User: I have a nanobody designed against a DUF930 domain-containing protein from Hyphomicrobiales.

Target: MKYASCPFAAGFIYIIATTNVFAINALETQQLEQLDTQTRLEQRCDIEAMERLHKDTKWSPDKVLAYAYSDPKTGHHSIKAEGAAFRAKGKWYHLSYNCIAEDNHITIKSFDYKIGKLIPRKNWEKHYLVP

Starting nanobody: QVQLQESGGGLVQAGGSLRLSCAASGNISSFDVMGWYRQAPGKEREFVASILLNGRTIYADSVKGRFTISRDNAKNTVYLQMNSLKPEDTAVYYCAVGASGSVILRGSYDYWGQGTQVTVSS

Predicted structure:
């Protein structure tokens, strides 16, 4: 019966779909764990920004820079980056984000962001924005 | 394309020092992070140090205080000064460069060197 394989195919679909796409993988976690705790938080939060922009929007950012226009404000487990920027398709845009992580600085508790305007090319160098 | 050439590896006794260099050539205007990774036999390639275009440095805890990364942007060259070397520092050291200023881990490094062997004898 052609449809007798439907339950088996459904089980294999769950396995084959590889639904275990984590926010970060095991190698990335290992590398983050080798960083001091404050740097780990900074790197993890920038990764989250890239993932959220990729997931939530049409952007495919290949860079996030938390300190382009101002230094982030940091707490023990939080970063507020009001002067951030991201690059997508060779252009830079203003970004702000708020990031709170668990004590391990791997697991994200909350993350929100706001996309700003295109940053004119003439302003890139002074803000560490590579072409 | 970008090509990376490491140099400065070798054999050294524990407690000694080495200085690695990595010169980048090609279309390098897209880099804002340069760094060093290492791979010991039977282990995963692990992070050692990186330096951002603004001069900020990041080190793995295992090398902090012993290794110093620096870059010469005019020469497109990154250096790793390795002091107080230990047998556990024995590895192939890889230079890498990439286009991610604040995201050094998630595919940040687009180009990798061929590696240079560092061997620290007890």
């Amino acid at each position: 019966m052609k449809y007798a394989s439907c339950p088996f195919a459904a089980g294999f679909i769950y396995i084959i779909a590889t639904t275990n796409v984590f926010a970060i993988n095991a190698l990335e976690t290992q590398q983050l764990e080798q960083l001091d705790t404050q740097t780990r938080l900074e790197q993890r939060c920038d990764i989250e920004a890239m993932e959220r922009l990729h997931k939530d929007t049409k952007w495919s950012p290949d860079k996030v820079l938390a300190y382009a226009y101002s230094d982030p404000k940091t707490g023990h487990h939080s970063i507020k980056a009001e002067g951030a920027a991201f690059r997508a398709k060779g252009k830079w845009y203003h970004l702000s984000y708020n990031c709170i992580a668990e004590d391990n600085h791997i697991t994200i508790k909350s993350f929100d962001y706001k996309i700003g305007k295109l940053i004119p090319r003439k302003n890139w160098e002074k803000h560490y924005l590579v072409p | 394309q970008v090509q990376l050439q490491e140099s400065g590896g070798g054999l050294v006794q524990a407690g000694g020092s080495l200085r690695l260099s990595c010169a980048a050539s090609g279309n390098i205007s897209s880099f804002d992070v340069m760094g060093w990774y290492r791979q010991a036999p039977g282990k995963e390639r692990e992070f050692v140090a990186s330096i951002l275009l603004n001069g900020r440095t990041i080190y793995a805890d295992s090398v902090k205080g012993r290794f110093t990364i620096s870059r010469d942007n005019a020469k497109n060259t990154v250096y790793l000064q390795m002091n107080s070397l230990k047998p556990e520092d024995t590895a192939v050291y890889y230079c890498a460069v990439g286009a991610s200023g604040s995201v050094i881990l998630r595919g940040s490094y687009d180009y990798w060197g061929q590696g240079t062997q560092v061997t620290v004898s007890s």

How does it sit?

Reply: The structures and binding effects here are presumably reasonable guesses from computation, not measurements. Numbering is sequential along each chain, not an antibody scheme.

The nanobody's CDR3 lies across the target's helices, touching Gln31, Leu32, Gln43, Asp46 and Met50. Asp32 in CDR1 pairs with target Lys63, CDR2 reaches target Glu42, Tyr67 and Tyr128, and the framework meets target Gln34, Leu35 and Asp36.

User: Is the p.Ser29Asn mutant predicted to bind more strongly or weakly than the start?

Reply: Neither, about on par. This CDR1 serine makes no lasting contact, and asparagine only grazes target Val130. The start remains the current lead.

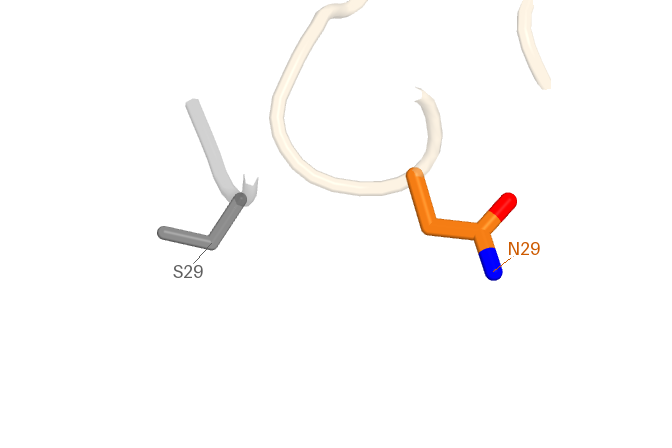
The p.Ser29Asn site, with the old side chain gray and the new orange; target residues, blue in close-ups, are too distant to appear. These views use one predicted model apiece and draw its polar contacts as dashes; the text counts only contacts that most of the models share.

User: Which direction does predicted binding move with p.Ala99Asn/p.Ser102Ile?

Reply: Upward, making this the current lead. In CDR3, Ser102 hydrogen-bonds to target Gln43, Asp46 and nearby backbone, whereas isoleucine packs against target Asp46, Ile47 and Met50. Asn99 gives up alanine's backbone bond to target Lys63 and makes only glancing contacts. Covering the greasy Ile47 and Met50 plausibly helps, but neither substitution is tested alone.

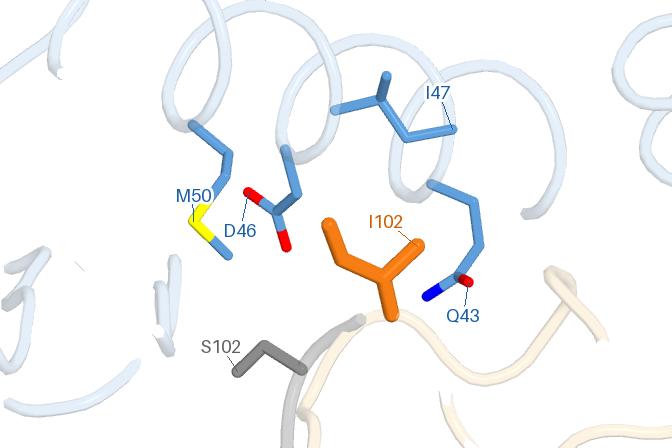
The p.Ser102Ile site with target Gln43, Asp46, Ile47 and Met50.

User: If p.Asn54Phe/p.Ile104Leu were made, would you expect a stronger or weaker binder?

Reply: Much weaker. In the current lead, CDR2's Asn54 rests on target Tyr128, while CDR3's Ile104 nestles against target Gln31, Leu32 and Leu35, its backbone bonded to Gln43. The mutant has no reliable modelled pose, so contacts cannot explain the drop.

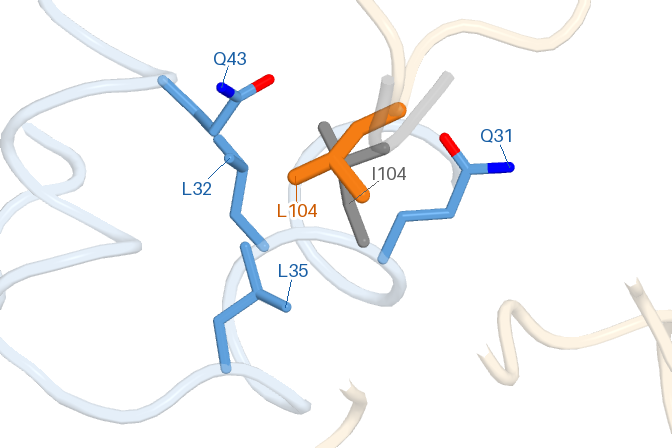
The p.Ile104Leu site with target Gln31, Leu32, Leu35 and Gln43.

User: Is p.Ile104Asp predicted stronger or weaker than the current lead?

Reply: Weaker. Aspartate abandons isoleucine's packing and only brushes target Gln31. The pose shifts, and framework bonds to target Gln34 and Asp36 disappear. A charge probably suits this leucine-lined patch poorly.

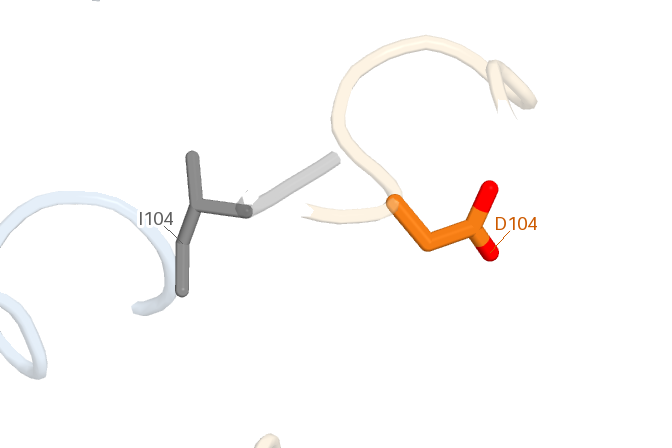
The p.Ile104Asp site, with no target residue near enough to draw.

User: Where does modelled binding go with p.Leu52Glu/p.Gly107Arg?

Reply: Upward, and both substitutions carry forward. CDR2 position 52 trades packing on target Tyr67 for a salt bridge with target Lys63. In CDR3, where glycine has no stable contact, Arg107 pairs with target Glu28. Both complement the target's charges, though their shares cannot be separated.

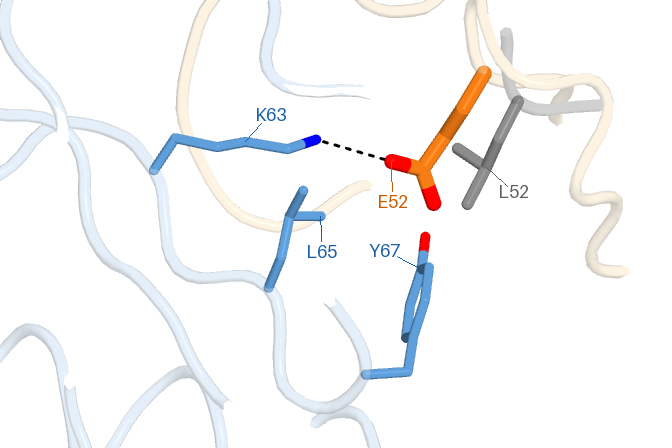
The p.Leu52Glu site with target Lys63, Leu65 and Tyr67.

User: Would you expect p.Leu53Phe to strengthen or weaken binding?

Reply: Weaken it. Either side chain at this CDR2 position touches target Val130, but the mutant loses binder Asp32's salt bridge to target Lys63. The larger ring may disturb that neighboring pair.

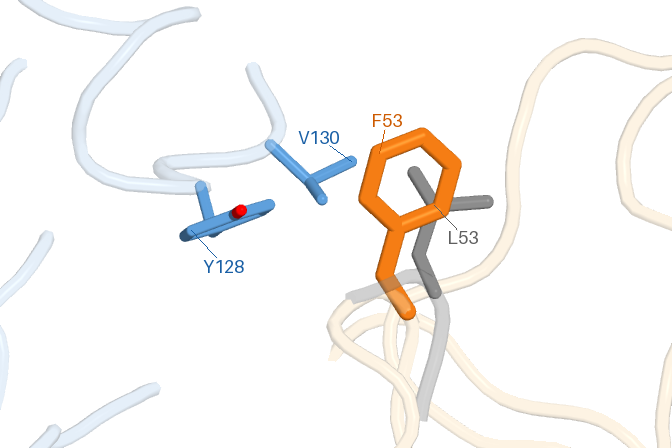
The p.Leu53Phe site with target Tyr128 and Val130.

User: Is p.Leu105Ile a stronger or weaker predicted binder than the current lead?

Reply: Weaker. Leu105 in CDR3 spans target Glu28 and Ile47, while isoleucine keeps only Ile47. Binder residues 100 and 101 also let go of target Asp62, although contacts form elsewhere. Branching nearer the backbone may fit less well here.

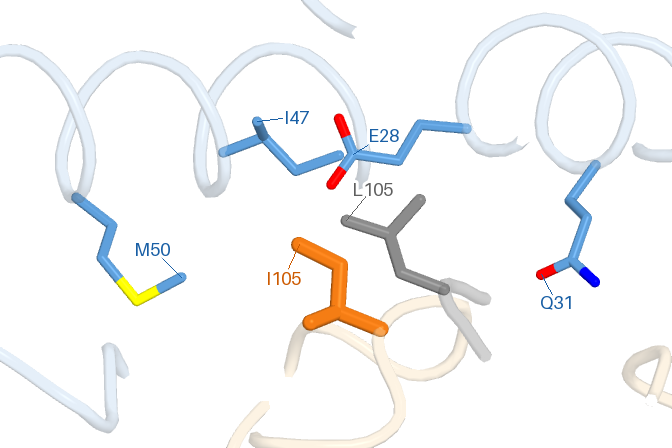
The p.Leu105Ile site with target Glu28, Gln31, Ile47 and Met50.

User: Which way does predicted binding move with p.Glu52Arg/p.Arg56Asp?

Reply: Downward. These CDR2 charge reversals remove Glu52's salt bridge to target Lys63 and Arg56's to target Glu42. Arg52 hydrogen-bonds to target Tyr67 instead, Asp56 finds no lasting partner, and the pose shifts. The previous charges seem better matched to the target.

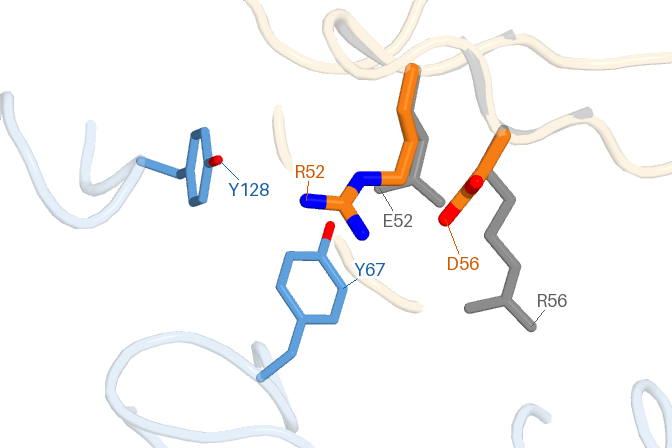
The p.Glu52Arg/p.Arg56Asp sites with target Tyr67 and Tyr128.

User: If p.Ile104Phe were made, would you expect stronger or weaker binding?

Reply: Weaker. The ring keeps isoleucine's packing partners and adds target Ile47, but the backbone hydrogen bond to target Gln43 is lost. Extra bulk may push the loop out of position.

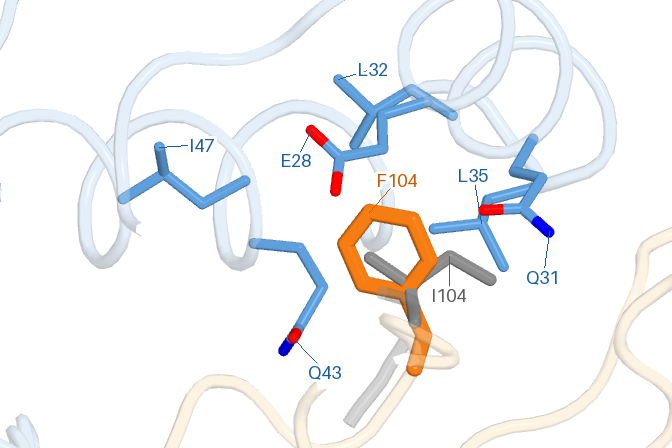
The p.Ile104Phe site with target Glu28, Gln31, Leu32, Leu35, Gln43 and Ile47.

User: Is p.Asp32Leu/p.Ile102Gly predicted stronger or weaker than the current lead?

Reply: Weaker. Binder position 32 exchanges salt bridges with target Lys63 and Arg87 for packing on Lys63, Leu65 and Val130. Glycine at 102 leaves target Asp46, Ile47 and Met50 uncovered. Either loss could be responsible.

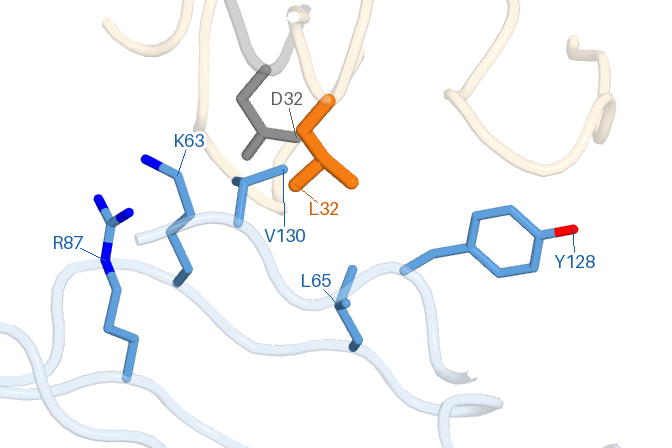
The p.Asp32Leu site with target Lys63, Leu65, Arg87, Tyr128 and Val130.

User: Which direction does modelled binding take with p.Ile104Met?

Reply: Downward. Methionine touches the same target residues as isoleucine but, like phenylalanine, loses the backbone bond to Gln43. Being hydrophobic is apparently not enough; a long, flexible side chain may hold the loop less well.

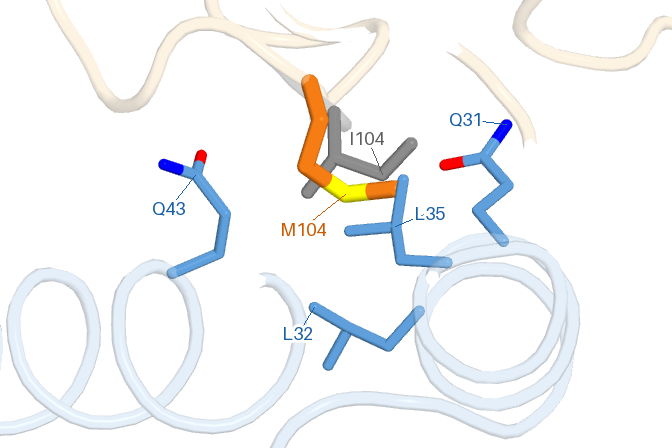
The p.Ile104Met site with target Gln31, Leu32, Leu35 and Gln43.

User: Would you expect a stronger or weaker binder from p.Ser100Trp/p.Ile104Phe?

Reply: Much weaker. Phe104 again reaches target Ile47 and loses the Gln43 bond, while CDR3's Trp100 touches target Asp62 just as serine does. The drop exceeds that for p.Ile104Phe alone, suggesting that tryptophan adds a cost the contacts do not explain.

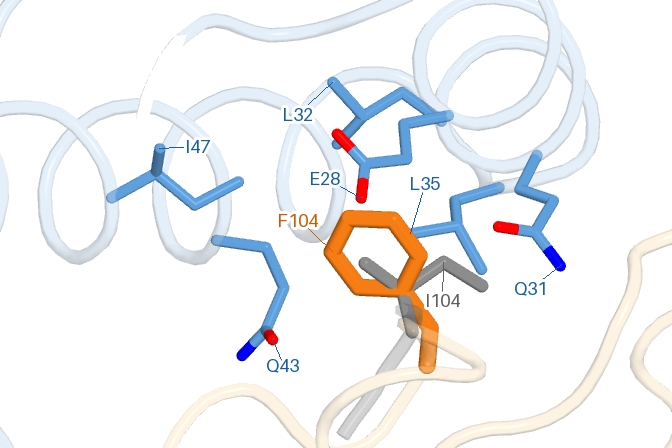
The p.Ile104Phe site in this double mutant, with target Glu28, Gln31, Leu32, Leu35, Gln43 and Ile47.

User: Is p.Leu105Asn predicted to bind more strongly or weakly than the current lead?

Reply: More weakly. Asparagine loses leucine's contact with target Ile47 and only skims target Glu28. Binder Gly101's backbone bond to target Asp62 goes too. A shorter, polar side chain probably cannot replace leucine's packing.

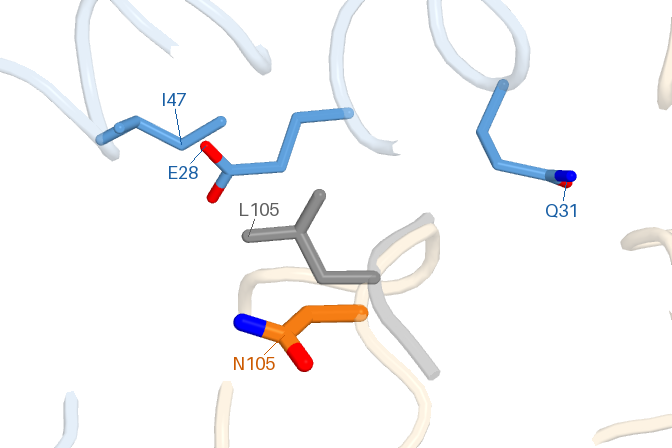
The p.Leu105Asn site with target Glu28, Gln31 and Ile47.

User: Where does predicted binding go with p.Gly101Ala/p.Leu105Phe?

Reply: Downward. Phe105 keeps leucine's partners, but Ala101 swaps glycine's backbone bond to target Asp62 for contact with target Lys63. Binder Ile104 also loses its bond to target Gln43. Added bulk at either position may unsettle CDR3.

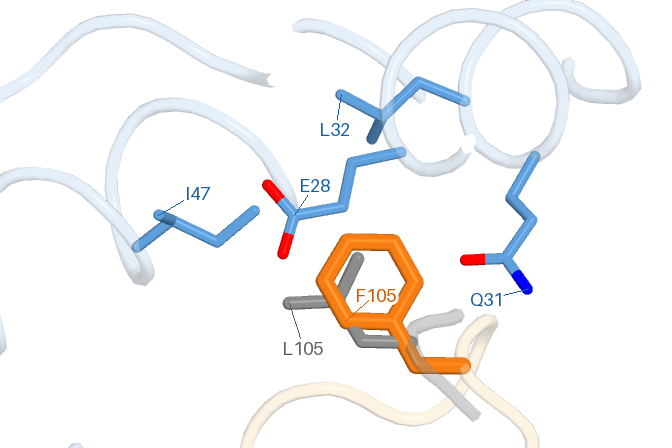
The p.Leu105Phe site with target Glu28, Gln31, Leu32 and Ile47.

User: If p.Ile104Val were made, would you expect a stronger or weaker binder?

Reply: Stronger, so it becomes the current lead. Valine preserves isoleucine's packing and the backbone bond to target Gln43. Some packing elsewhere is lost, but the backbones of binder Gly101 and Arg106 now bond to target Gln43 and Gln31, respectively. Keeping the branch near the backbone while shedding a carbon may let the loop settle better.

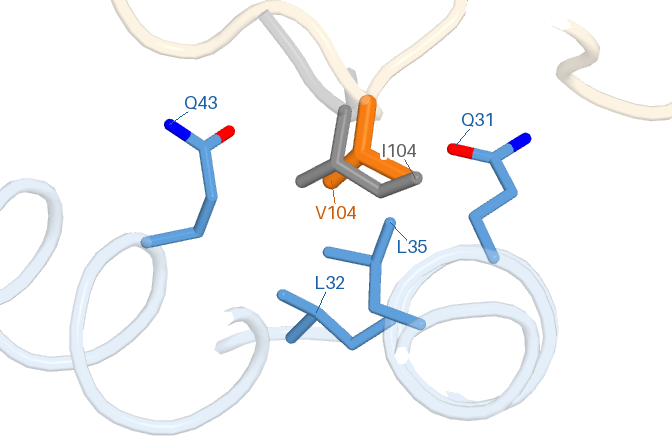
The p.Ile104Val site with target Gln31, Leu32, Leu35 and Gln43.

User: Is p.Gly101Pro/p.Arg107Phe predicted stronger or weaker than the current lead?

Reply: Far weaker. Proline, which has no backbone NH, packs on target Lys63 and Leu65 but loses glycine's bond to Asp62. Phe107 forfeits the salt bridge with target Glu28 and gains no stable contact. Binder Ile102 also leaves target Met50, so several losses may contribute.

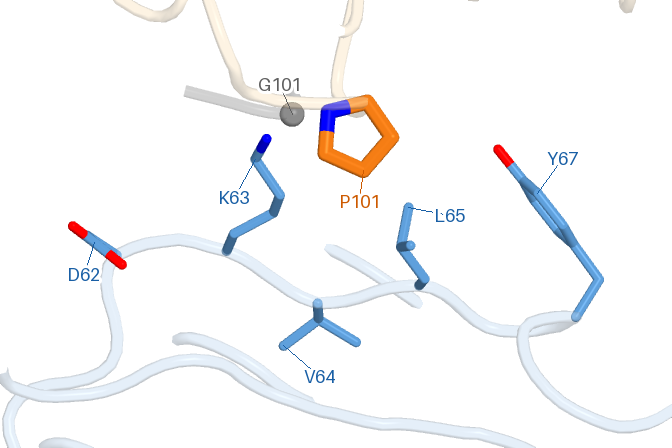
The p.Gly101Pro site with target Asp62, Lys63, Val64, Leu65 and Tyr67.

User: Which way does modelled binding move with p.Glu52Ala/p.Ile102Gly?

Reply: Sharply downward. Ala52 cannot keep the salt bridge to target Lys63, and Gly102 gives up packing on target Asp46, Ile47 and Met50. Removing a charge pair and a hydrophobic anchor together is the likely cause.

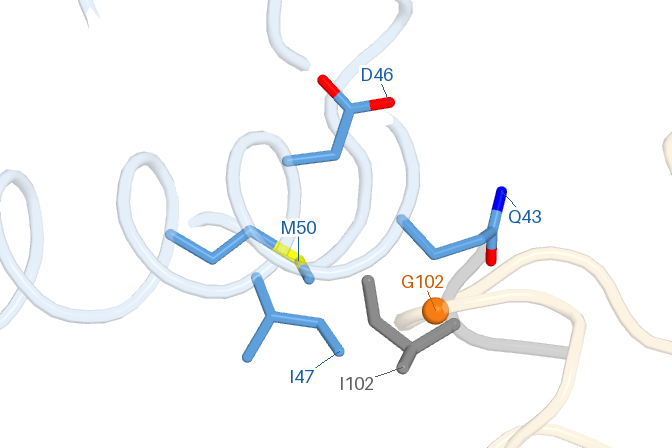
The p.Ile102Gly site with target Gln43, Asp46, Ile47 and Met50.

User: Would you expect p.Ile58Val/p.Leu105Glu to strengthen or weaken binding?

Reply: Weaken it greatly. In CDR2, Val58 retains isoleucine's contact with target Thr39. Glu105 replaces packing on target Glu28 and Gln31 with a negative charge beside Glu28. Repulsion is the likelier culprit, though it is not isolated.

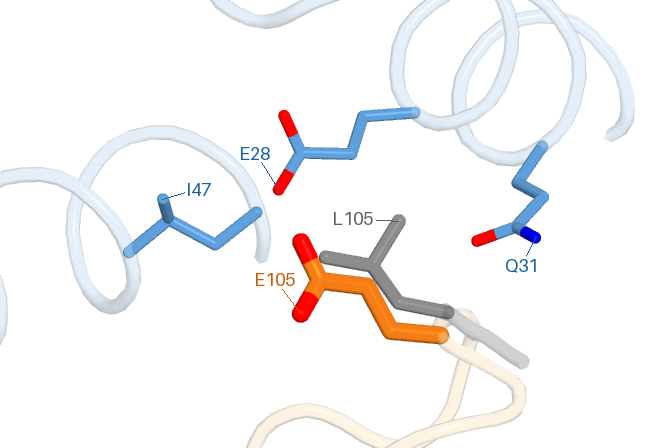
The p.Leu105Glu site with target Glu28, Gln31 and Ile47.

User: Which design comes out best overall?

Reply: The one carrying p.Leu52Glu/p.Ala99Asn/p.Ser102Ile/p.Ile104Val/p.Gly107Arg. It is predicted to bind far better than the start, with a confidently modelled interface.

Final nanobody: QVQLQESGGGLVQAGGSLRLSCAASGNISSFDVMGWYRQAPGKEREFVASIELNGRTIYADSVKGRFTISRDNAKNTVYLQMNSLKPEDTAVYYCAVGNSGIVVLRRSYDYWGQGTQVTVSS

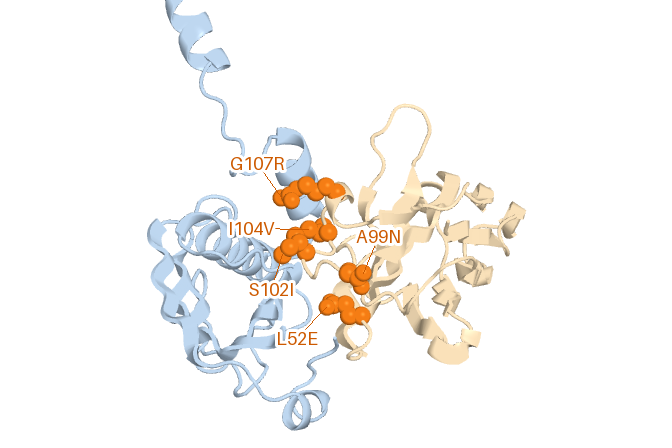
The final complex, with the target pale blue, the binder pale orange and side chains that differ from the start as orange spheres.

User: What does this target want from a binder?

Reply: The predictions favor a CDR3 with closely fitted hydrophobic side chains: isoleucine at 102 over target Ile47 and Met50, compact valine at 104 against target Leu32 and Leu35, and leucine at 105 beside target Glu28 and Gln31. With glycine at 101, the loop's backbone bonds to target Gln31, Gln43 and Asp62.

Around that core, they favor complementary charges: binder Asp32 and Glu52 facing target Lys63, Asp32 also reaching Arg87, and binder Arg107 facing target Glu28. Support for these charges, Gly101 and Ile102 comes from paired substitutions, so it is less direct.

They disfavor acidic residues at 104 or 105, long or aromatic side chains at 104, isoleucine or asparagine at 105, phenylalanine at 53, and reversing the CDR2 charges. Touching more of the target is no assurance of better predicted binding when it costs a backbone hydrogen bond or a salt bridge.